# Nanobody replacements against a glyoxalase

The target is a glyoxalase from Sphingomonadaceae.

Target sequence: MKLGTVTFFARDVDALAGFYTAALGLSPTVDDPPRYREVGAGGANIGFAAQAAYQTLCLEDEANPTGLRNILTFALPDANGMTDAVLRAVGCGAAVVRSPYSTHFGSMMAVLRDPEGNVFRLNAPLNADRPA

Starting nanobody, numbered sequentially along the chain: QVQLQESGGGLVQAGGSLRLSCAASGSTFNIIFTGWYRQAPGKQRELVAAIRPDGVTAYANSVKGRFTISRDNAANTVYLQMNSLKPEDTAVYYCNVYQRIGALKFKRYWGQGTQVTVSS

The two are predicted to dock like this:
């Protein structure tokens, strides 16, 4: 069993998919606008479904979620690229939730918010000679 | 196509100031942001400041409080005001425009660079 796709319900499919393409360099894998777009994220894909998908999936009562239930974490090759990745994401429309910090387990992390309020992390190993 | 021309670099003593300019011409539609990058000898090019069309700015921690990015829309020009310069700010500074050219298609444009040298 492999994770195939993580799907967001997007208020604007083109704008949100465009953010992840521009900010994180992710490549398109499915183009079905205005209903759906998808980008590659290494081992799995990230989908962006229009709000109508709540009805299609019989999830109408869930269309106004409160609080965070999920955080995606994207891996950088090394910590040297962290500042550039954060600034690029902010330039593309992200907000910084937590600026880059070192963890007790040997990584550097940053916490960001995309233009629709979803939270994601950037994670990099502090040792550039050994990928995580 | 976007063409970028930087100006304003030079030699300055530590503690001094310089103002860099980046004039953009050509097809300047759908700009996501304009940024200033720098590259010191033997180092990777790094983003030091960015400005979005809506006026939101971002700065690398190494330049916060010393550098200010701003925009003159009438002149189609972005500026980098660099104050309290340090020898470690010595680098070639590049203007960069990040442009949306399709629904999920993006292109970067670079200027030729302007040298900033900060003597101690």
């Amino acid at each position: 069993m492999k994770l195939g796709t993580v799907t967001f319900f997007a208020r604007d499919v083109d704008a949100l998919a465009g953010f992840y393409t521009a900010a994180l360099g992710l490549s398109p894998t499915v183009d079905d606008p205005p209903r759906y777009r998808e980008v590659g994220a290494g081992g799995a894909n990230i989908g962006f479904a229009a709000q109508a998908a709540y009805q299609t999936l019989c999830l109408e009562d869930e269309a106004n979620p409160t609080g965070l239930r999920n955080i995606l974490t994207f891996a950088l090759p090394d910590a040297n690229g962290m500042t550039d990745a954060v600034l690029r994401a902010v330039g593309c429309g992200a907000a910084v939730v937590r600026s880059p910090y070192s963890t007790h387990f040997g990584s550097m992390m940053a916490v960001l918010r995309d233009p629709e309020g979803n939270v994601f992390r950037l994670n990099a190993p502090l040792n550039a000679d050994r990928p995580a | 196509q976007v063409q970028l021309q930087e100006s304003g670099g030079g030699l300055v003593q530590a503690g001094g100031s310089l103002r860099l300019s980046c004039a953009a011409s050509g097809s300047t539609f759908n700009i996501i942001f304009t940024g200033w990058y720098r590259q010191a000898p033997g180092k990777q090019r790094e983003l030091v400041a960015a400005i979005r069309p809506d006026g939101v700015t971002a700065y690398a921690n190494s330049v916060k409080g010393r550098f200010t990015i701003s925009r003159d829309n009438a002149a189609n020009t972005v500026y980098l005001q660099m104050n309290s310069l340090k020898p470690e700010d010595t680098a070639v500074y590049y203007c960069n425009v990040y442009q949306r050219i399709g629904a999920l298609k993006f292109k970067r444009y670079w200027g030729q660079g302007t040298q900033v040298t900060v003597s101690s």

All structures and binding effects described here are computed predictions, not measurements.

## 1. F29D

The binder's Phe29, in CDR1, has no lasting contact with the target. Would F29D likely compromise the binder's hold?

Prediction: Unlikely; the hold probably stays the same. Asp29 also makes no lasting contact, which may explain why the charge is tolerated. The starting design remains the incumbent, the best so far.

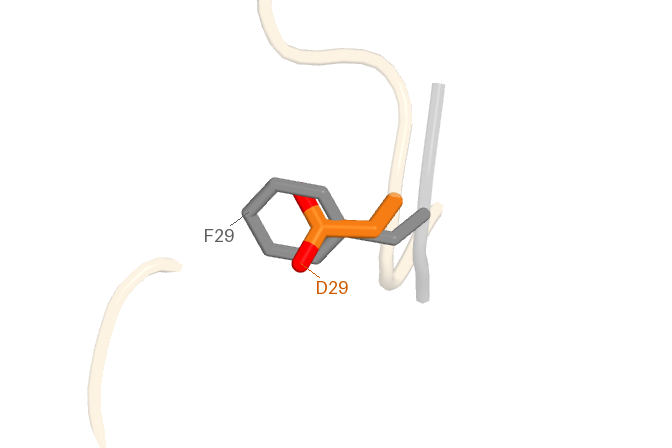
F29D, with the old side chain gray and the new one orange; target residues, blue in close-ups, are too distant to appear. These views use one predicted model apiece and draw its polar contacts as dashes; the discussion ignores those that don't recur across predictions.

## 2. Y98R+L104V

In CDR3, Tyr98 lies against the target's Ala22 and Cys92 and hydrogen-bonds to Arg88 and the Ala22 backbone. The binder's Leu104 covers the target's Ala17, Gly18, Thr21, Pro28 and Arg37. What happens to binding with Y98R+L104V?

Prediction: It probably deteriorates sharply, and the incumbent stays. No reliable pose emerges. Arginine may be repelled by the target's Arg88, and valine may be too short, but their effects cannot be separated.

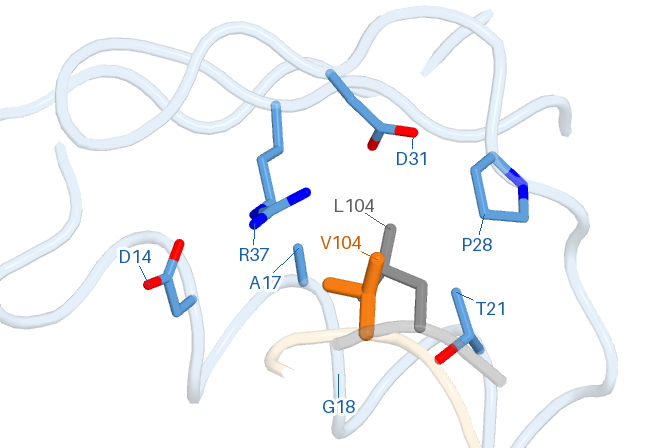
L104V beside the target's Ala17, Gly18, Thr21, Pro28 and Arg37.

## 3. F33D+A103P

Phe33 in CDR1 rests on the target's Gly91 and Cys92, while Ala103 in CDR3 grazes the target's Gly18 and Arg37. Which direction does binding move with F33D+A103P?

Prediction: Steeply downward, so the incumbent stands. The mutant cannot be placed with confidence. Burying a charge could be costly, as could constraining the loop with proline.

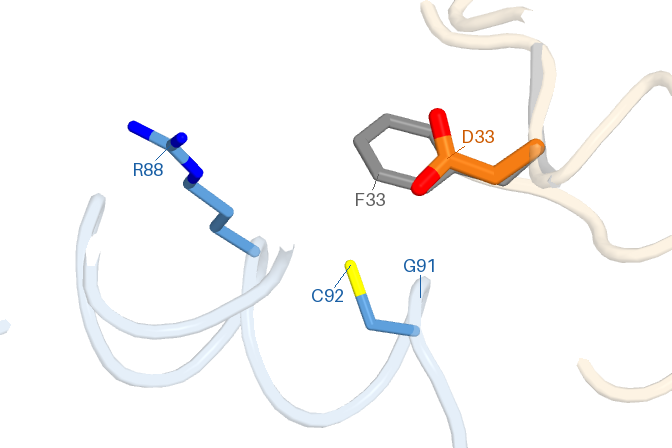
F33D overlaid on the incumbent's pose, near the target's Arg88, Gly91 and Cys92.

## 4. I32A

Ile32 in CDR1 sits against the target's Cys92. With I32A, would the binder hold on more firmly?

Prediction: No, far less firmly. The pose becomes uncertain, suggesting that this position needs more nonpolar bulk than a methyl group supplies. The incumbent is kept.

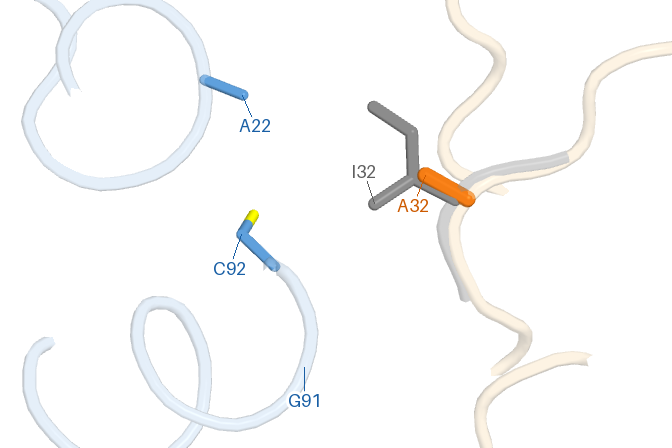
I32A overlaid on the incumbent's pose, near the target's Ala22, Gly91 and Cys92.

## 5. F33Y

This replacement adds a hydroxyl to the binder's Phe33, the ring over the target's Gly91 and Cys92. Quick check on F33Y: gain, loss, or wash?

Prediction: Gain, and the mutant becomes the incumbent. Tyr33 keeps the same partners, so the contacts do not explain the improvement. Either flat ring plausibly suits the backbone that glycine leaves exposed.

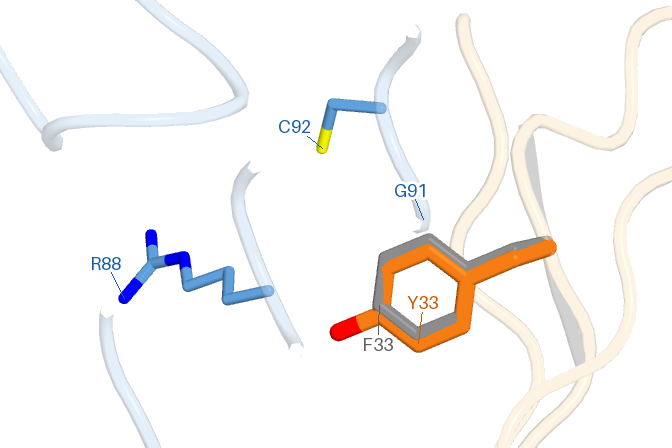
F33Y beside the target's Arg88, Gly91 and Cys92.

## 6. R52Y+R108F

Arg52 in CDR2 hydrogen-bonds to the target's Val90 backbone and lies along Gly91 and Gly93. Arg108 in CDR3 sits near the target's similarly charged Arg88. Would R52Y+R108F likely compromise the hold?

Prediction: Yes, likely severely, and the incumbent remains. No dependable pose is found. Losing arginine's backbone bond may outweigh any relief of charge repulsion, though either replacement could be responsible.

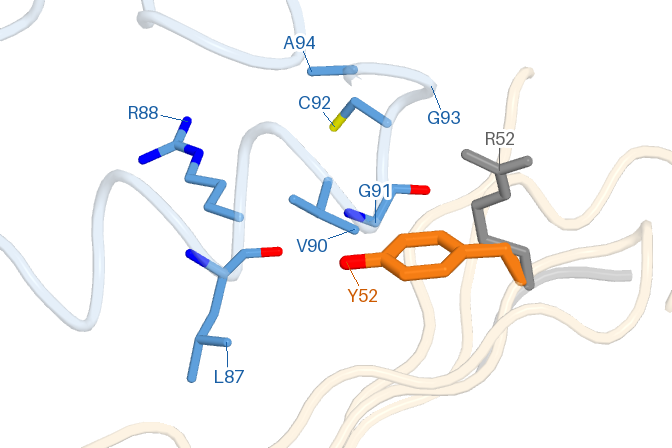
R52Y overlaid on the incumbent's pose, near the target's Val90, Gly91, Gly93 and Ala94.

## 7. A103D

The binder's Ala103 brushes the target's Asp14, Gly18 and Arg37. What happens to binding when the binder carries A103D?

Prediction: It probably deteriorates greatly, leaving the incumbent in place. The binding geometry is unresolved. Although the target's Arg37 offers an opposite charge, repulsion from its Asp14 or the cost of stripping water from a carboxylate may dominate.

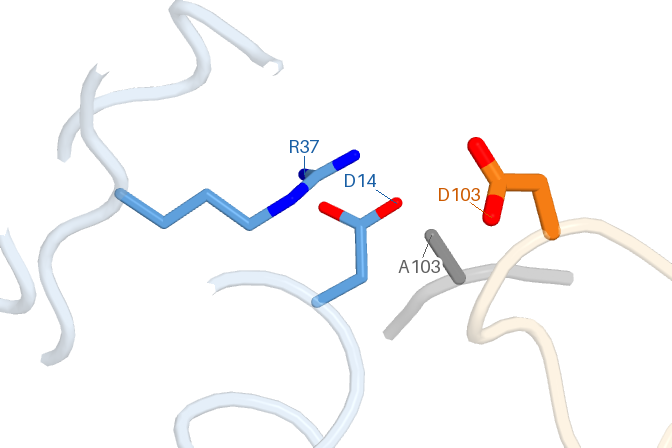
A103D overlaid on the incumbent's pose, near the target's Asp14 and Arg37.

## 8. I32M+Y98S

The binder's Ile32 and Tyr98 both meet the target's Cys92. Tyr98 also rests on the target's Ala22 and hydrogen-bonds to its backbone. Which direction does binding move with I32M+Y98S?

Prediction: Far downward; the incumbent holds. The mutant has no convincing placement. Serine probably cannot span the distance that tyrosine does, but the flexible methionine may share the blame.

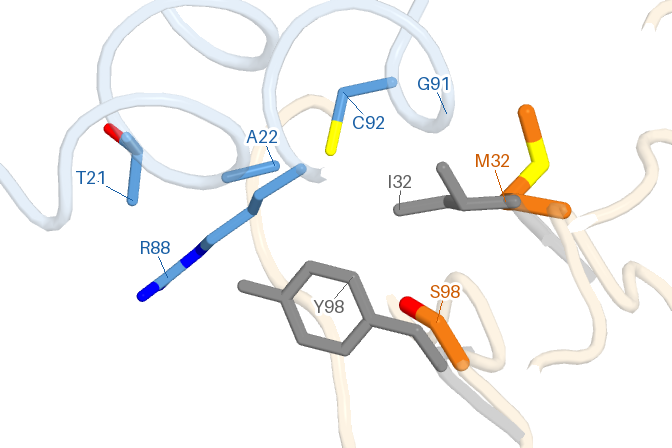
I32M+Y98S overlaid on the incumbent's pose, near the target's Ala22, Arg88 and Cys92.

## 9. I32L

The binder's Ile32, against the target's Cys92, gives way to an isomer that branches farther from the backbone. Would I32L make the binder hold on more firmly?

Prediction: Yes, far more firmly, and I32L joins F33Y in the incumbent. Leu32 only skims the target's Ala22, Gly91 and Cys92, while the binder's Arg52 gains a hydrogen bond to the target's Ala94 backbone. The benefit may be indirect, with leucine's shape letting neighbouring loops settle better.

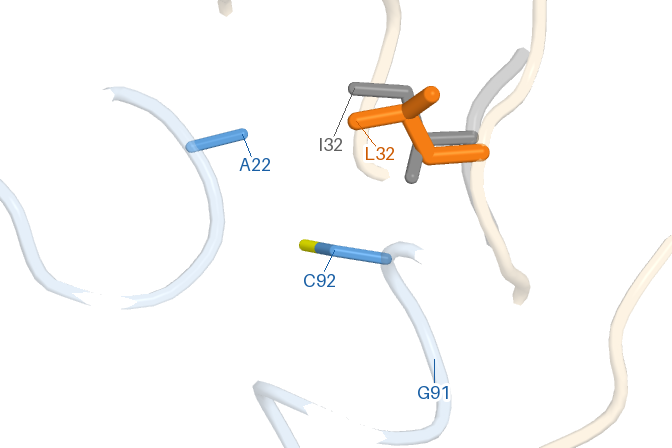
I32L beside the target's Ala22, Gly91 and Cys92.

## 10. Y33D

The binder's Tyr33 covers the target's Gly91 and Cys92. Is Y33D a gain, a loss, or a wash?

Prediction: A large loss, so the incumbent stays. The binder adopts a different pose, with Asp33 against the target's Thr83 and Leu87, hydrogen-bonded to the Asp84 backbone yet near that residue's negative charge. The ring apparently helps anchor the original arrangement.

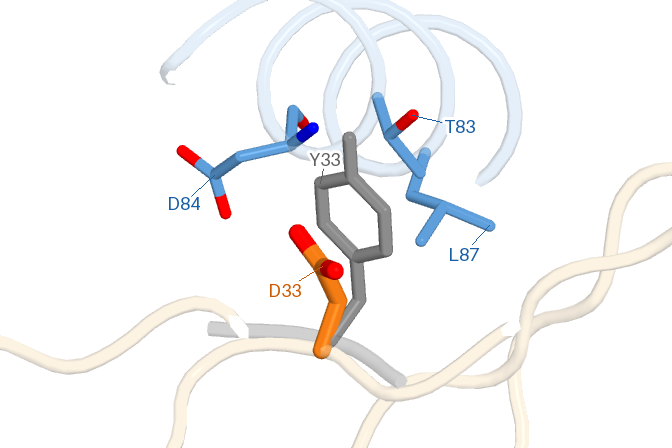
Y33D, with the incumbent overlaid on the mutant's pose, near the target's Thr83, Asp84 and Leu87.

## 11. Y33F+F106M

The binder's Tyr33 lies on the target's Gly91 and Cys92, and Phe106 in CDR3 on the target's helical Gly18, Thr21 and Ala22. Would Y33F+F106M likely compromise the hold?

Prediction: Yes, likely by a wide margin; the incumbent is unchanged. Phe33 keeps the ring's contacts, but Met106 misses the target's Thr21, and the binder's Arg52 loses its bond to the target's Ala94. Methionine may cover the helix less well, although this mutant also undoes an earlier gain.

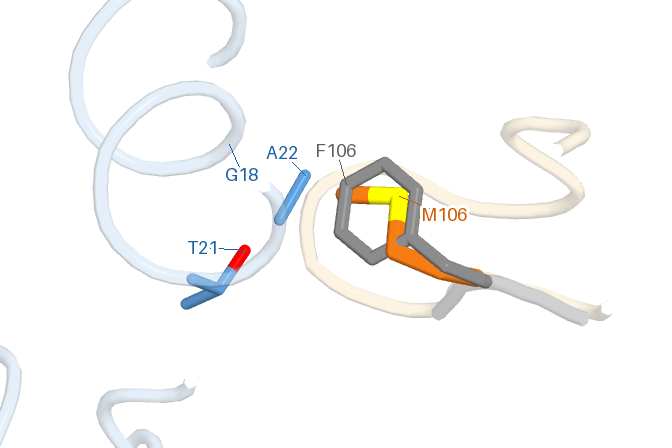
F106M beside the target's Gly18, Thr21 and Ala22.

## 12. L104M+R108D

The binder's Leu104 contacts the target's Ala17, Gly18, Thr21, Pro28 and Arg37, and the binder's Arg108 is near the target's Arg88. What happens to binding with L104M+R108D?

Prediction: It probably improves, and both replacements enter the incumbent. Met104 keeps those partners except Thr21. The target's Arg88 now forms a salt bridge with the binder's Asp108 and a hydrogen bond with its Tyr33. The binder's Arg52 and Arg100 lose hydrogen bonds to the target's backbone at Gly93 and Asp14, respectively. Turning repulsion into attraction is a plausible contributor, but neither replacement is tested alone.

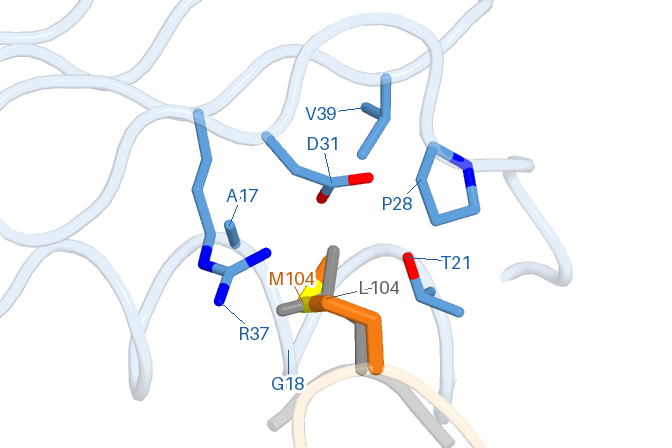
L104M beside the target's Ala17, Gly18, Thr21, Pro28 and Arg37.

## 13. L32P

The binder's Leu32 lightly contacts the target's Ala22, Gly91 and Cys92. Which direction does binding move with L32P?

Prediction: Sharply downward, and the incumbent stands. No trustworthy pose results. Proline removes bulk and restricts the backbone, which may distort CDR1 next to Tyr33.

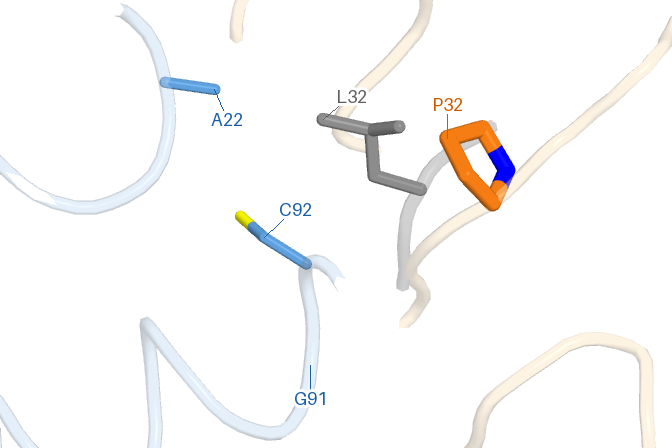
L32P with the target's Ala22, Gly91 and Cys92.

## 14. Y59I

Tyr59 in CDR2 just reaches the target's Leu87. With Y59I, would the binder hold on more firmly?

Prediction: No, about as firmly as before, so the incumbent is kept. Ile59 makes the same glancing contact, and the binder's Ala58 now leans on Leu87. Position 59 seems peripheral.

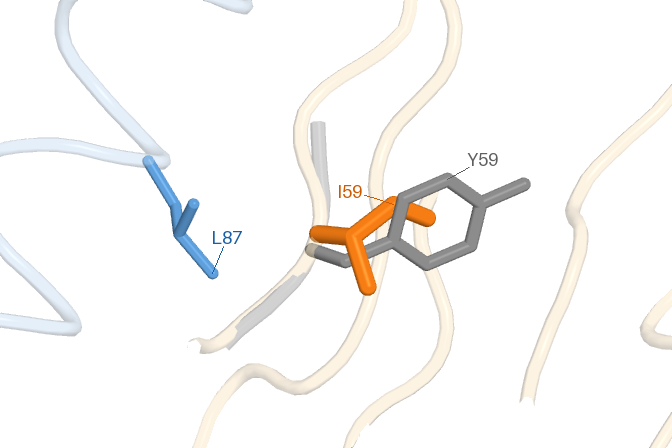
Y59I beside the target's Leu87.

## 15. T28I+Y33F

In CDR1, Thr28 has no persistent target contact, while Tyr33 rests on the target's Arg88, Gly91 and Cys92 and hydrogen-bonds to Arg88. Quick check on T28I+Y33F: gain, loss, or wash?

Prediction: Wash; the incumbent remains. Ile28 finds no steady partner, and Phe33 keeps the packing without the hydrogen bond. The binder's Tyr98 also loses its bond to Arg88, while framework Leu47 gains contact with that arginine. The hydroxyl appears dispensable here, which casts suspicion on F106M in mutant 11, although the backgrounds differ.

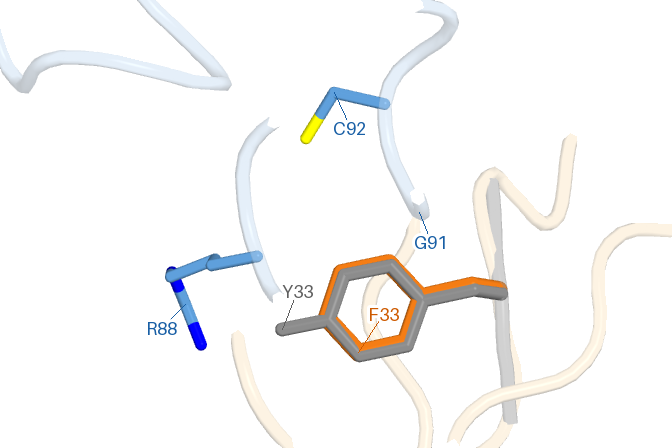
Y33F beside the target's Arg88, Gly91 and Cys92.

## 16. L32H+Y59L

The binder's Leu32 skims the target's Ala22, Gly91 and Cys92, and the binder's Tyr59 grazes the target's Leu87. Would L32H+Y59L likely compromise the hold?

Prediction: Yes, likely badly, and the incumbent stays. His32 presses against Ala22 and Cys92, while Leu59 remains marginal. Since position 59 tolerates isoleucine, the polar histidine is the likelier cause; closer contact need not be more favorable.

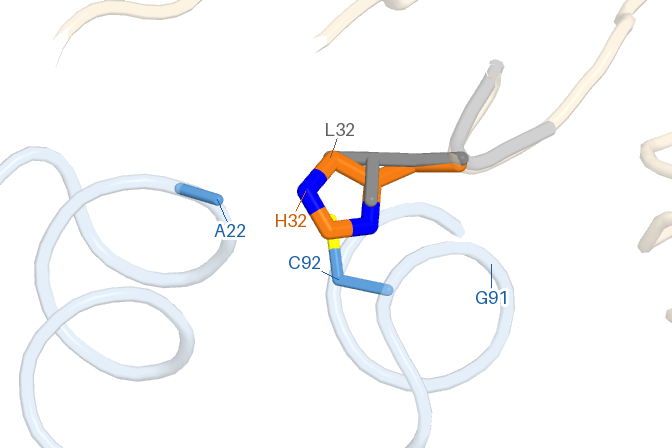
L32H beside the target's Ala22, Gly91 and Cys92.

## What the target wants

The best design carries I32L+F33Y+L104M+R108D and is predicted to bind far better than the start.

Final sequence: QVQLQESGGGLVQAGGSLRLSCAASGSTFNILYTGWYRQAPGKQRELVAAIRPDGVTAYANSVKGRFTISRDNAANTVYLQMNSLKPEDTAVYYCNVYQRIGAMKFKDYWGQGTQVTVSS

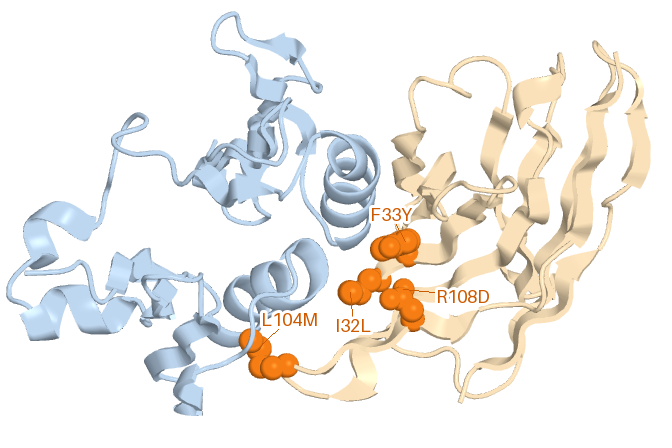
The final complex, with the target pale blue, the binder pale orange and the I32L+F33Y+L104M+R108D side chains as orange spheres.

Around the target's helix from Asp84 to Cys92, the predictions favor an aromatic ring at binder position 33, with leucine beside it at 32 despite its light contacts. They also favor keeping the binder's Tyr98, which bridges the target's Ala22, Arg88 and Cys92, and the binder's Arg52, which bonds to the target's Val90 backbone. The binder's Leu47 and Ala58, never varied, add contacts with the target's Leu87 and Val90.

On the target's helix around Gly18, the favored binder residues are a long nonpolar side chain at 104 and phenylalanine at 106. Met104 does well together with Asp108, which faces the target's Arg88. The evidence for binder positions 52, 98, 104, 106 and 108 comes only from paired replacements.

The predictions disfavor aspartate at binder positions 33 and 103, and alanine, proline and probably histidine at 32. The replacements tried at 28 and 29, like isoleucine at 59, appear to offer little.